Reading an antibody interface on an SRPBCC family protein

The surface this antibody Fv covers is a stretch of strands, bordered by loops and helices, where charged and hydrophobic side chains lie close together. It belongs to an SRPBCC family protein from a Chloroflexota bacterium.

Target sequence: MPLIERHIRIEAPIRQVWAVLADVPGQPRWMRDLVRVRLVGDGPLGVGSRAIGDVEMFGFSQSDPIEVIAFEPPYRYAIEHLGAFRGSGEFRLRSVDGEHATHIWWREELRPTAEAVPFAGGLFGLPGLGPLLERLAGLALRWIDPLFQPIFELVFRADLRRLKRLVETGQT

Starting Fv: VH: EVQLVQSGAEVKKPGSSVKVSCKASGYTFSNYILHWVRQAPGQSLEWIGYIFKVPVITDYNQKFKNRATLTVDNPTNTAYMELSSLRSEDTAFYYCVNWNIRLDYWGQGTLVTVSS VL: DIQLTQSPSTLSASVGDRVTITCRASESINYYGNNYLTWFQQKPGKAPKLLMYAYSNLASGVPSRFSGSGSGTEFTLTISSLQPDDFATYYCQQESGRSVSFGQGTKVEVK

Folding the sequences together gives this model.
Amino acid sequence: MPLIERHIRIEAPIRQVWAVLADVPGQPRWMRDLVRVRLVGDGPLGVGSRAIGDVEMFGFSQSDPIEVIAFEPPYRYAIEHLGAFRGSGEFRLRSVDGEHATHIWWREELRPTAEAVPFAGGLFGLPGLGPLLERLAGLALRWIDPLFQPIFELVFRADLRRLKRLVETGQT
Amino acid sequence: EVQLVQSGAEVKKPGSSVKVSCKASGYTFSNYILHWVRQAPGQSLEWIGYIFKVPVITDYNQKFKNRATLTVDNPTNTAYMELSSLRSEDTAFYYCVNWNIRLDYWGQGTLVTVSS
Amino acid sequence: DIQLTQSPSTLSASVGDRVTITCRASESINYYGNNYLTWFQQKPGKAPKLLMYAYSNLASGVPSRFSGSGSGTEFTLTISSLQPDDFATYYCQQESGRSVSFGQGTKVEVK
């Protein structure tokens, strides 16, 4: 099962970093492949809140429904992925250098289901491969997992760099 | 290619309910947010709500929240919009619609007429 | 709830004319730097069809004579040289966070 773990230091106080990172509808500003986020319902963001993120990657689109499973400002934000990819995502923040900087730990566990197979075909730039992977998905899902990890590691590294730039300069 | 085929026109009395079906055909990937929209004759479009297929997640326009129910039957790949306590103002074409970032797929529309 | 007001409500034009349709929102639809404004085209007796998304991007198969611009509360759809196929009603639509709404429509008809 793919496990992505990334660390970054941002030269800003923890509450400033939290205000950008935990602003779930605002995540498309720094998550490149996240086109939009729809909050479900009207309540404030907290444990049990749901959202649907529209992801576009290599011309292929899908929705990623999530549920918030931890929300501990300004230190911890965690979600569960409910759709074509399952697993959890978690951010942990701590103050460093006398509160002048923030360390972010980001861990994503992303396990594809059969519903992710057409997305994988588009993601690898092989549109004919999608139908083939669909036919094999019920038998070989564990063989598909390693194909996603290097892609997601590159994406998440770039996303954290954009988050850092956004917080530090106001620009992406 | 996704095609959305809706149930046929219905004539209803005030106070009753209507249930419009929307059957998708062709392969559907897991980004299946289905919107329901209506249009009274000669009027603009009005959003009713959406349903996400798996897991089932719904959200509604507040105007319809107490009268509209969106459901899906996954084995038949069919979505349903039920509107209760019908009034003459509910006379409209009802559309199911799947629009992604660059493409849209509309049902053909279902005329619901509410009259005595 | 965000109201969208289109102007004009009806527009008479000839083939070859430059046509501009305005959509004004009652409050900013800038959703964290993104403006999720969509344009639909509808011909009589047919369902609407996606024309533009994210205010300025052409939908698949839409001719390049269509363009969109704007930000915040004011958006425009422009047809650079009107063609016979372009006589239709045009709707703007917004989807900002938690709500969806449509403009009242602009009918483009033969002069």

All structures and binding effects here are computed, and none has been tested experimentally. Numbering runs sequentially along each chain. Antibody residues are marked heavy-chain or light-chain, and unmarked residues belong to the target. Each mutant is compared with the parent, the best design so far.

1. Is complex formation favoured or disfavoured by heavy-chain T28I+V54K+W99E? Prediction: favoured. In CDR-H3, heavy-chain W99 has no steady contact, whereas glutamate forms salt bridges with target R36 and R38, despite nearby D54. Heavy-chain I28 packs against P118, while heavy-chain K54 only grazes L82 and E115. Charge pairing plausibly helps, but no change is tested alone. This mutant becomes the parent.

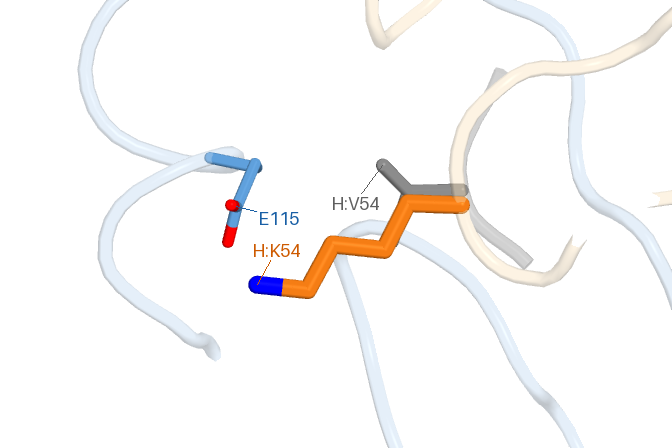
Heavy-chain V54K beside target E115, with the old side chain gray, the new one orange and target residues blue. The close-ups each come from a single predicted structure, whose polar contacts are dashed; the description keeps to bonds found in a majority of the models.

2. What do heavy-chain N31G+N100G and light-chain G97P do to complex formation? Prediction: they favour it. In CDR-L3, proline gives a previously unengaged position contact with target P25 and L39, plus a backbone hydrogen bond to L39. Heavy-chain G31 keeps the backbone bond to S63 but gives up E115, and heavy-chain G100 loses a hydrogen bond to S61. The new light-chain contacts may outweigh those losses. All three changes carry forward.

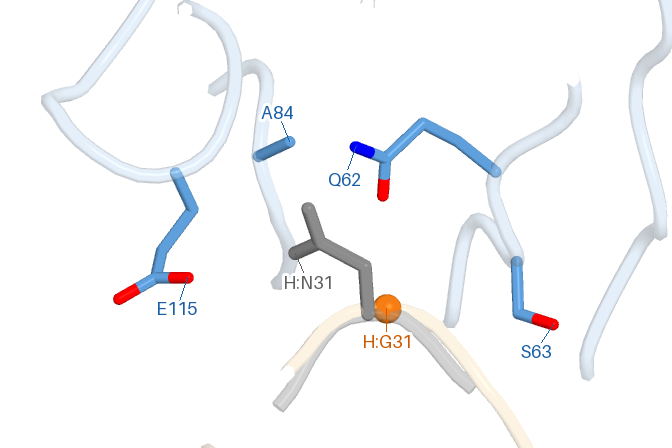
Heavy-chain N31G with target Q62, S63, A84 and E115.

3. Any binding benefit from heavy-chain Y32H+I33V+D59H+L103D? Prediction: yes, a benefit. In CDR-H1, heavy-chain H32 adds hydrogen bonds to target S61, where tyrosine only packed. In CDR-H2, heavy-chain H59 keeps a bond to the G41 backbone and adds packing against V40 and G41. Histidine's ability to both pack and bond may suit these sites. Heavy-chain V33 retains R38 but loses I52, heavy-chain position 103 stays unengaged, and heavy-chain K54 now pairs with E115. This is the new parent.

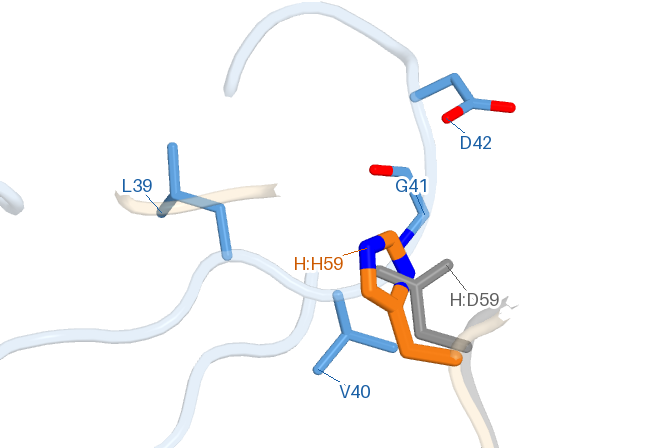
Heavy-chain D59H with target L39, V40, G41 and D42.

4. How would you characterise the impact of heavy-chain Y27V+R102N and light-chain Y36F+R98N on the bound state? Prediction: it is destabilised. Light-chain R98, in CDR-L3, donates hydrogen bonds to the backbone of target G41, D42 and G43, and the shorter asparagine makes none. Heavy-chain N102 loses the E56 salt bridge, light-chain F36 loses the hydrogen bond to R36, and heavy-chain position 27 remains marginal. These polar losses probably add up. The parent stays.

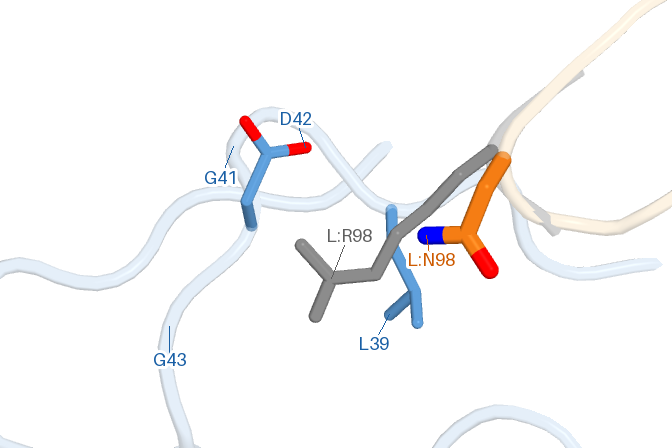
Light-chain R98N with target L39, G41, D42 and G43.

5. Would dropping heavy-chain E99K+R102K plus light-chain Y36N from the panel mean missing a better binder? Prediction: no, it binds about the same. Heavy-chain K102 preserves the salt bridge to target E56, and light-chain N36 still bonds to R36, though without tyrosine's packing. Heavy-chain K99 forfeits both arginine salt bridges. The contacts do not explain why that is tolerated, and it cautions against crediting glutamate for mutant 1. We keep the parent.

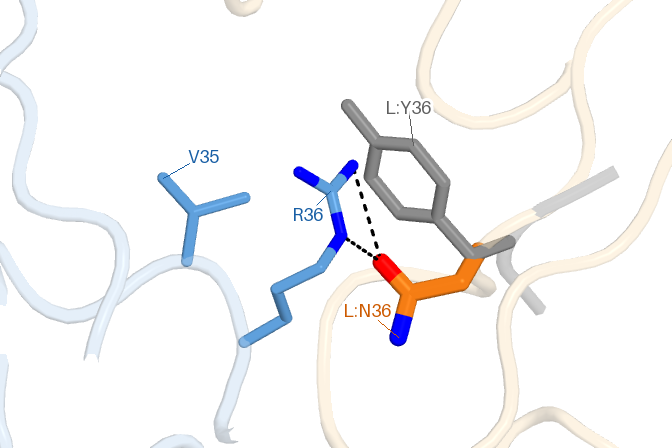
Light-chain Y36N with target V35 and R36.

6. Do heavy-chain H59D+R102P and light-chain N34D+R98Y sacrifice binding strength? Prediction: yes, strength is sacrificed. Light-chain Y98 still lies against target L39 but loses arginine's bonds to the G41–G43 loop. Heavy-chain D59 only brushes that region, heavy-chain P102 abandons E56, and light-chain D34 loses faint contacts with P28 and V35. Loosening one loop from both chains is a likely cause. Nothing carries forward.

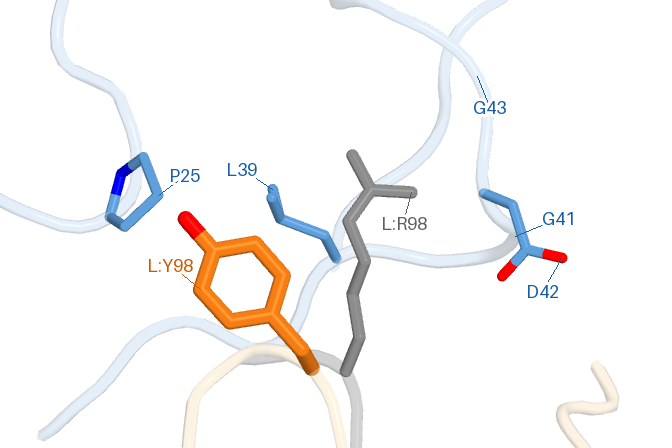
Light-chain R98Y with target P25, L39, G41, D42 and G43.

7. Do heavy-chain P55R+H59S+R102L favour or disfavour complex formation? Prediction: they strongly disfavour it. In CDR-H2, heavy-chain R55 keeps proline's contact with target L82 and adds a backbone hydrogen bond, but brings positive charge close to R86. Heavy-chain S59 loses histidine's hold on V40 and G41, and heavy-chain L102 leaves E56. Repulsion may compound the lost contacts. The parent stands.

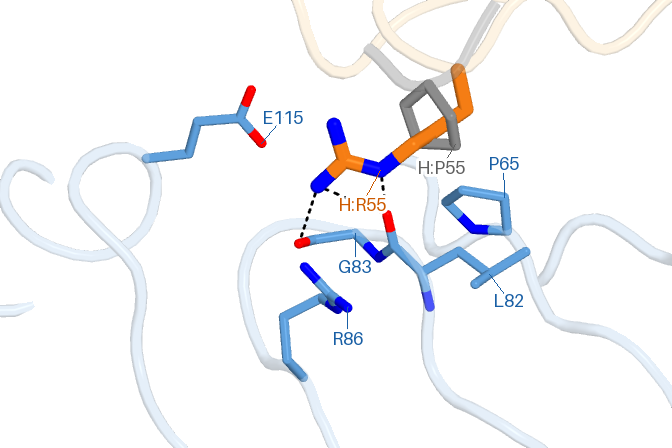
Heavy-chain P55R with target P65, L82, G83, R86 and E115.

8. What outcome do you expect for heavy-chain H32T+V33Y+F52M with light-chain P97Y? Prediction: complex formation is disfavoured. Heavy-chain T32 loses target S61, heavy-chain M52 trades S63 for I52, and the backbone bond from heavy-chain G31 to S63 disappears. Heavy-chain Y33 gains I52 and a hydrogen bond to D54, while light-chain Y97 keeps proline's contacts. The gains apparently cannot repay releasing the S61–S63 strand. The parent is retained.

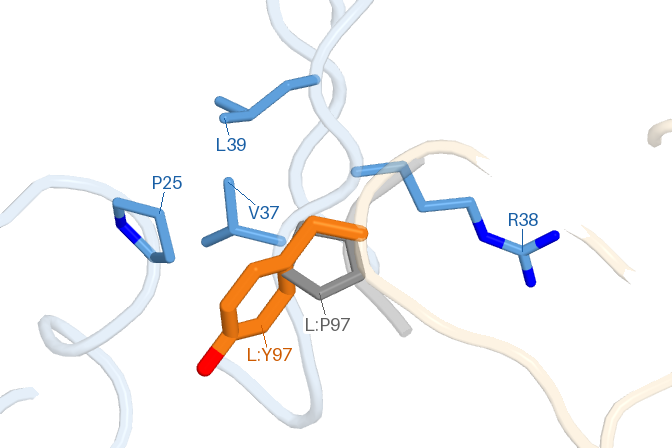
Light-chain P97Y with target P25, V37, R38 and L39.

9. Is there any binding benefit from heavy-chain Y27W+Y50W+R102I? Prediction: no benefit, no harm. The larger rings reach further: heavy-chain W27 settles against target P118, and heavy-chain W50 adds V40 to its contacts with R38 and I52. Heavy-chain I102 loses the E56 salt bridge. Either the packing compensates, or that bridge matters less than it appears to. The parent is unchanged.

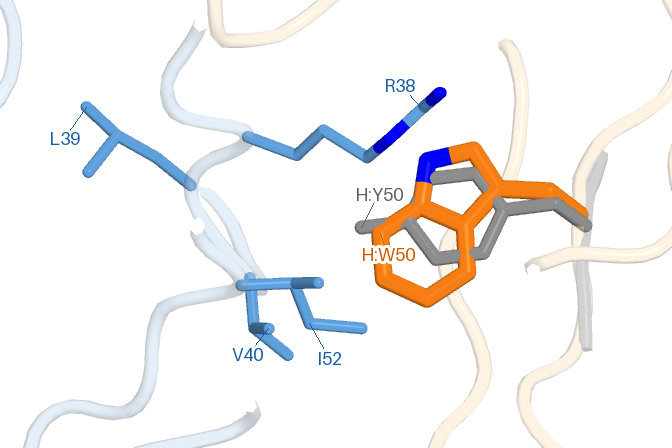
Heavy-chain Y50W with target R38, L39, V40 and I52.

10. How do heavy-chain K54R+I101L and light-chain R98Q affect the bound state? Prediction: they destabilise it. Heavy-chain R54 preserves the salt bridge to target E115. In CDR-H3, heavy-chain L101 keeps E56 but exchanges V35 and S61 for G59. Light-chain Q98 retains only L39, losing the loop's backbone bonds. Either altered shape or lost bonding could be responsible. We stay with the parent.

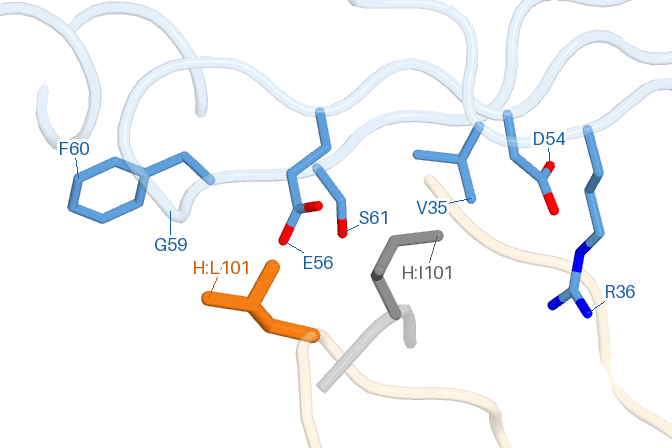
Heavy-chain I101L with target V35, R36, D54, E56, G59, F60 and S61.

11. If we set aside heavy-chain E99F+R102H plus light-chain P97S, do we miss a better binder? Prediction: no, binding is about the same. Heavy-chain F99 gives up the salt bridges to target R36 and R38, again without evident cost. Heavy-chain H102 holds E56 through a hydrogen bond. Light-chain S97 keeps proline's contacts, including the L39 backbone bond, which needs no particular side chain. The parent remains.

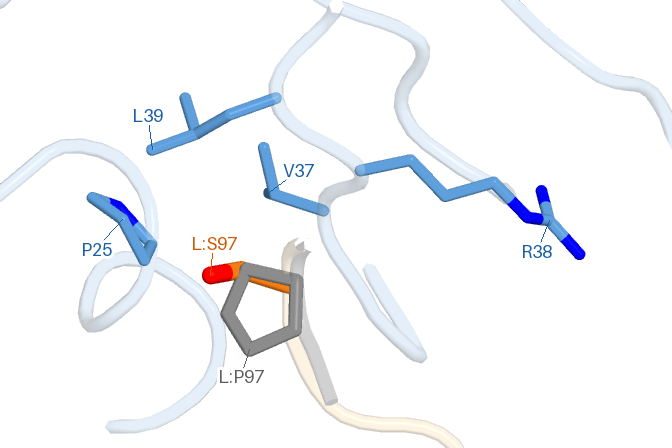
Light-chain P97S with target P25, V37, R38 and L39.

12. Is binding strength sacrificed by heavy-chain V56T+I101V and light-chain Y32D+N34L? Prediction: no, it is preserved. In CDR-L1, light-chain D32 keeps target R29 but loses tyrosine's hold on D23, P25 and G26, and sits near D23's like charge. Light-chain Y31 takes over those three contacts and light-chain L34 packs against P28 and R29, which may compensate. Heavy-chain V101 keeps V35 and E56 but not S61, and heavy-chain position 56 contributes little contact either way. The parent holds.

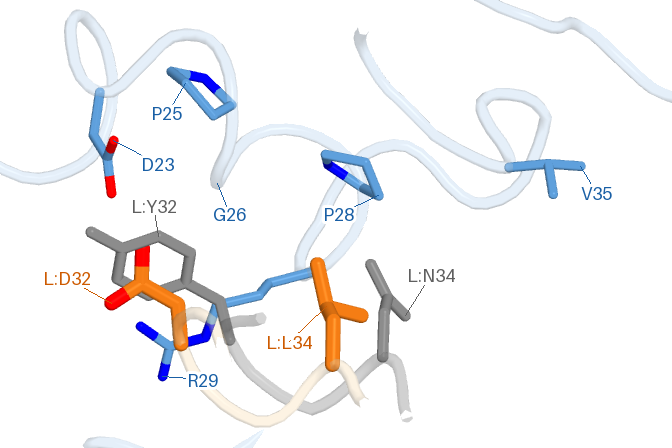
Light-chain Y32D+N34L with target D23, P25, G26, P28, R29 and V35.

13. Is the complex favoured or disfavoured by heavy-chain F52S+R102G and light-chain Y32F+R98K? Prediction: strongly disfavoured. Heavy-chain S52 loses the ring that rests on target S63 and P65, and heavy-chain G102 loses E56. Light-chain F32 lacks the hydroxyl that bonds to D23. Light-chain K98 keeps its charge but only the D42 backbone bond, suggesting that arginine's several donors matter. With four sites weakened, we cannot apportion the loss. These changes are discarded.

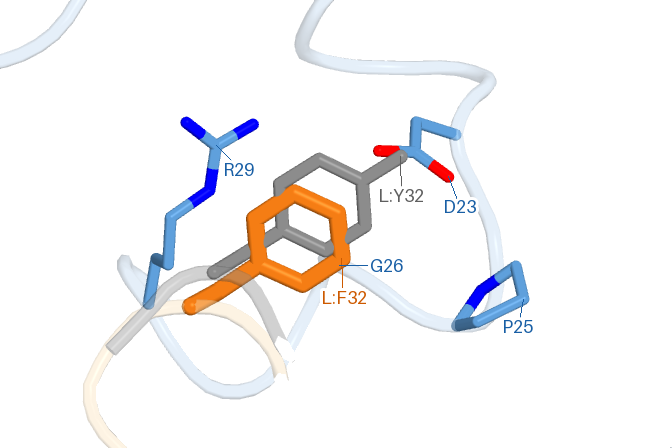
Light-chain Y32F with target D23, P25, G26 and R29.

14. What happens to complex formation with heavy-chain Y50W+V56I and light-chain E95D? Prediction: it is essentially unaffected. Heavy-chain W50 again adds target V40, while heavy-chain I56, like valine, only skims R50. In CDR-L3, the shorter light-chain D95 pairs with R36 but no longer reaches R38. A modest gain and loss may cancel. The parent is kept.

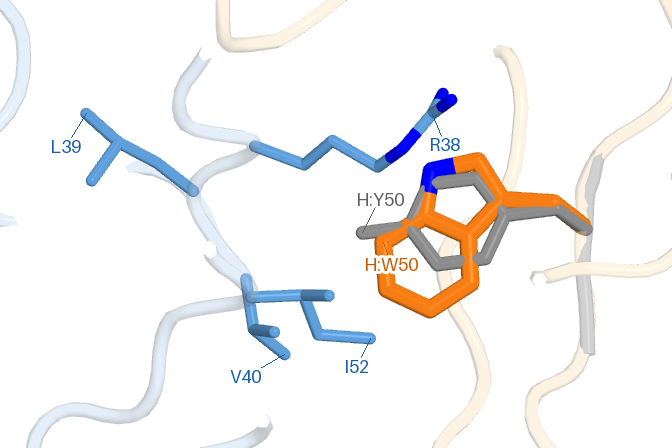
Heavy-chain Y50W with target R38, L39, V40 and I52.

The best design overall is mutant 3, carrying all the changes from mutants 1 through 3. It is predicted to bind far better than the start, with a confidently modelled interface.

Final Fv: VH: EVQLVQSGAEVKKPGSSVKVSCKASGYIFSGHVLHWVRQAPGQSLEWIGYIFKKPVITHYNQKFKNRATLTVDNPTNTAYMELSSLRSEDTAFYYCVNEGIRDDYWGQGTLVTVSS VL: DIQLTQSPSTLSASVGDRVTITCRASESINYYGNNYLTWFQQKPGKAPKLLMYAYSNLASGVPSRFSGSGSGTEFTLTISSLQPDDFATYYCQQESPRSVSFGQGTKVEVK

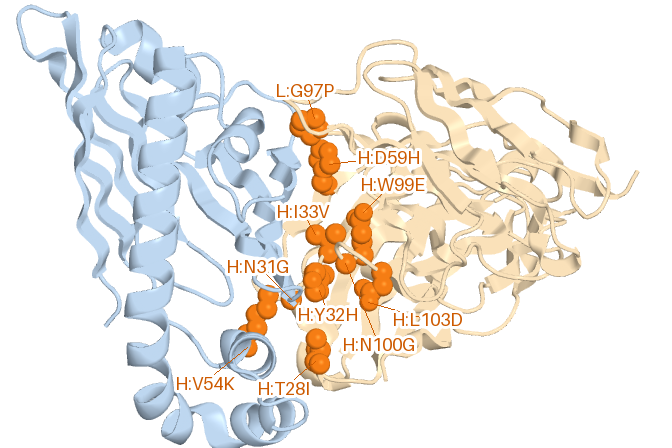
The final complex, with the target pale blue, the binder pale orange and side chains that differ from the start as orange spheres.

So what does this target want? Since changes always come in groups, the answer is an inference. The predictions favour holding the target's G41–G43 loop from both chains, with arginine at light-chain 98 and histidine at heavy-chain 59. Along the S61–P65 stretch, they favour histidine at heavy-chain 32, an aromatic ring at heavy-chain 52 and a backbone bond from heavy-chain 31. Every mutant replacing one of those four side chains has weaker predicted binding.

Elsewhere the predictions allow more freedom: tyrosine or tryptophan at heavy-chain 50 over R38 and I52, isoleucine or valine at heavy-chain 101 against V35, an acid at light-chain 95 facing R36, and proline or serine at light-chain 97 beside L39. Heavy-chain 99 and 102 make salt bridges, yet each can lose them in a mutant of similar predicted strength. The predictions argue against placing positive charge near R86, stripping several polar contacts at once, or loosening the hold on the G41–G43 backbone.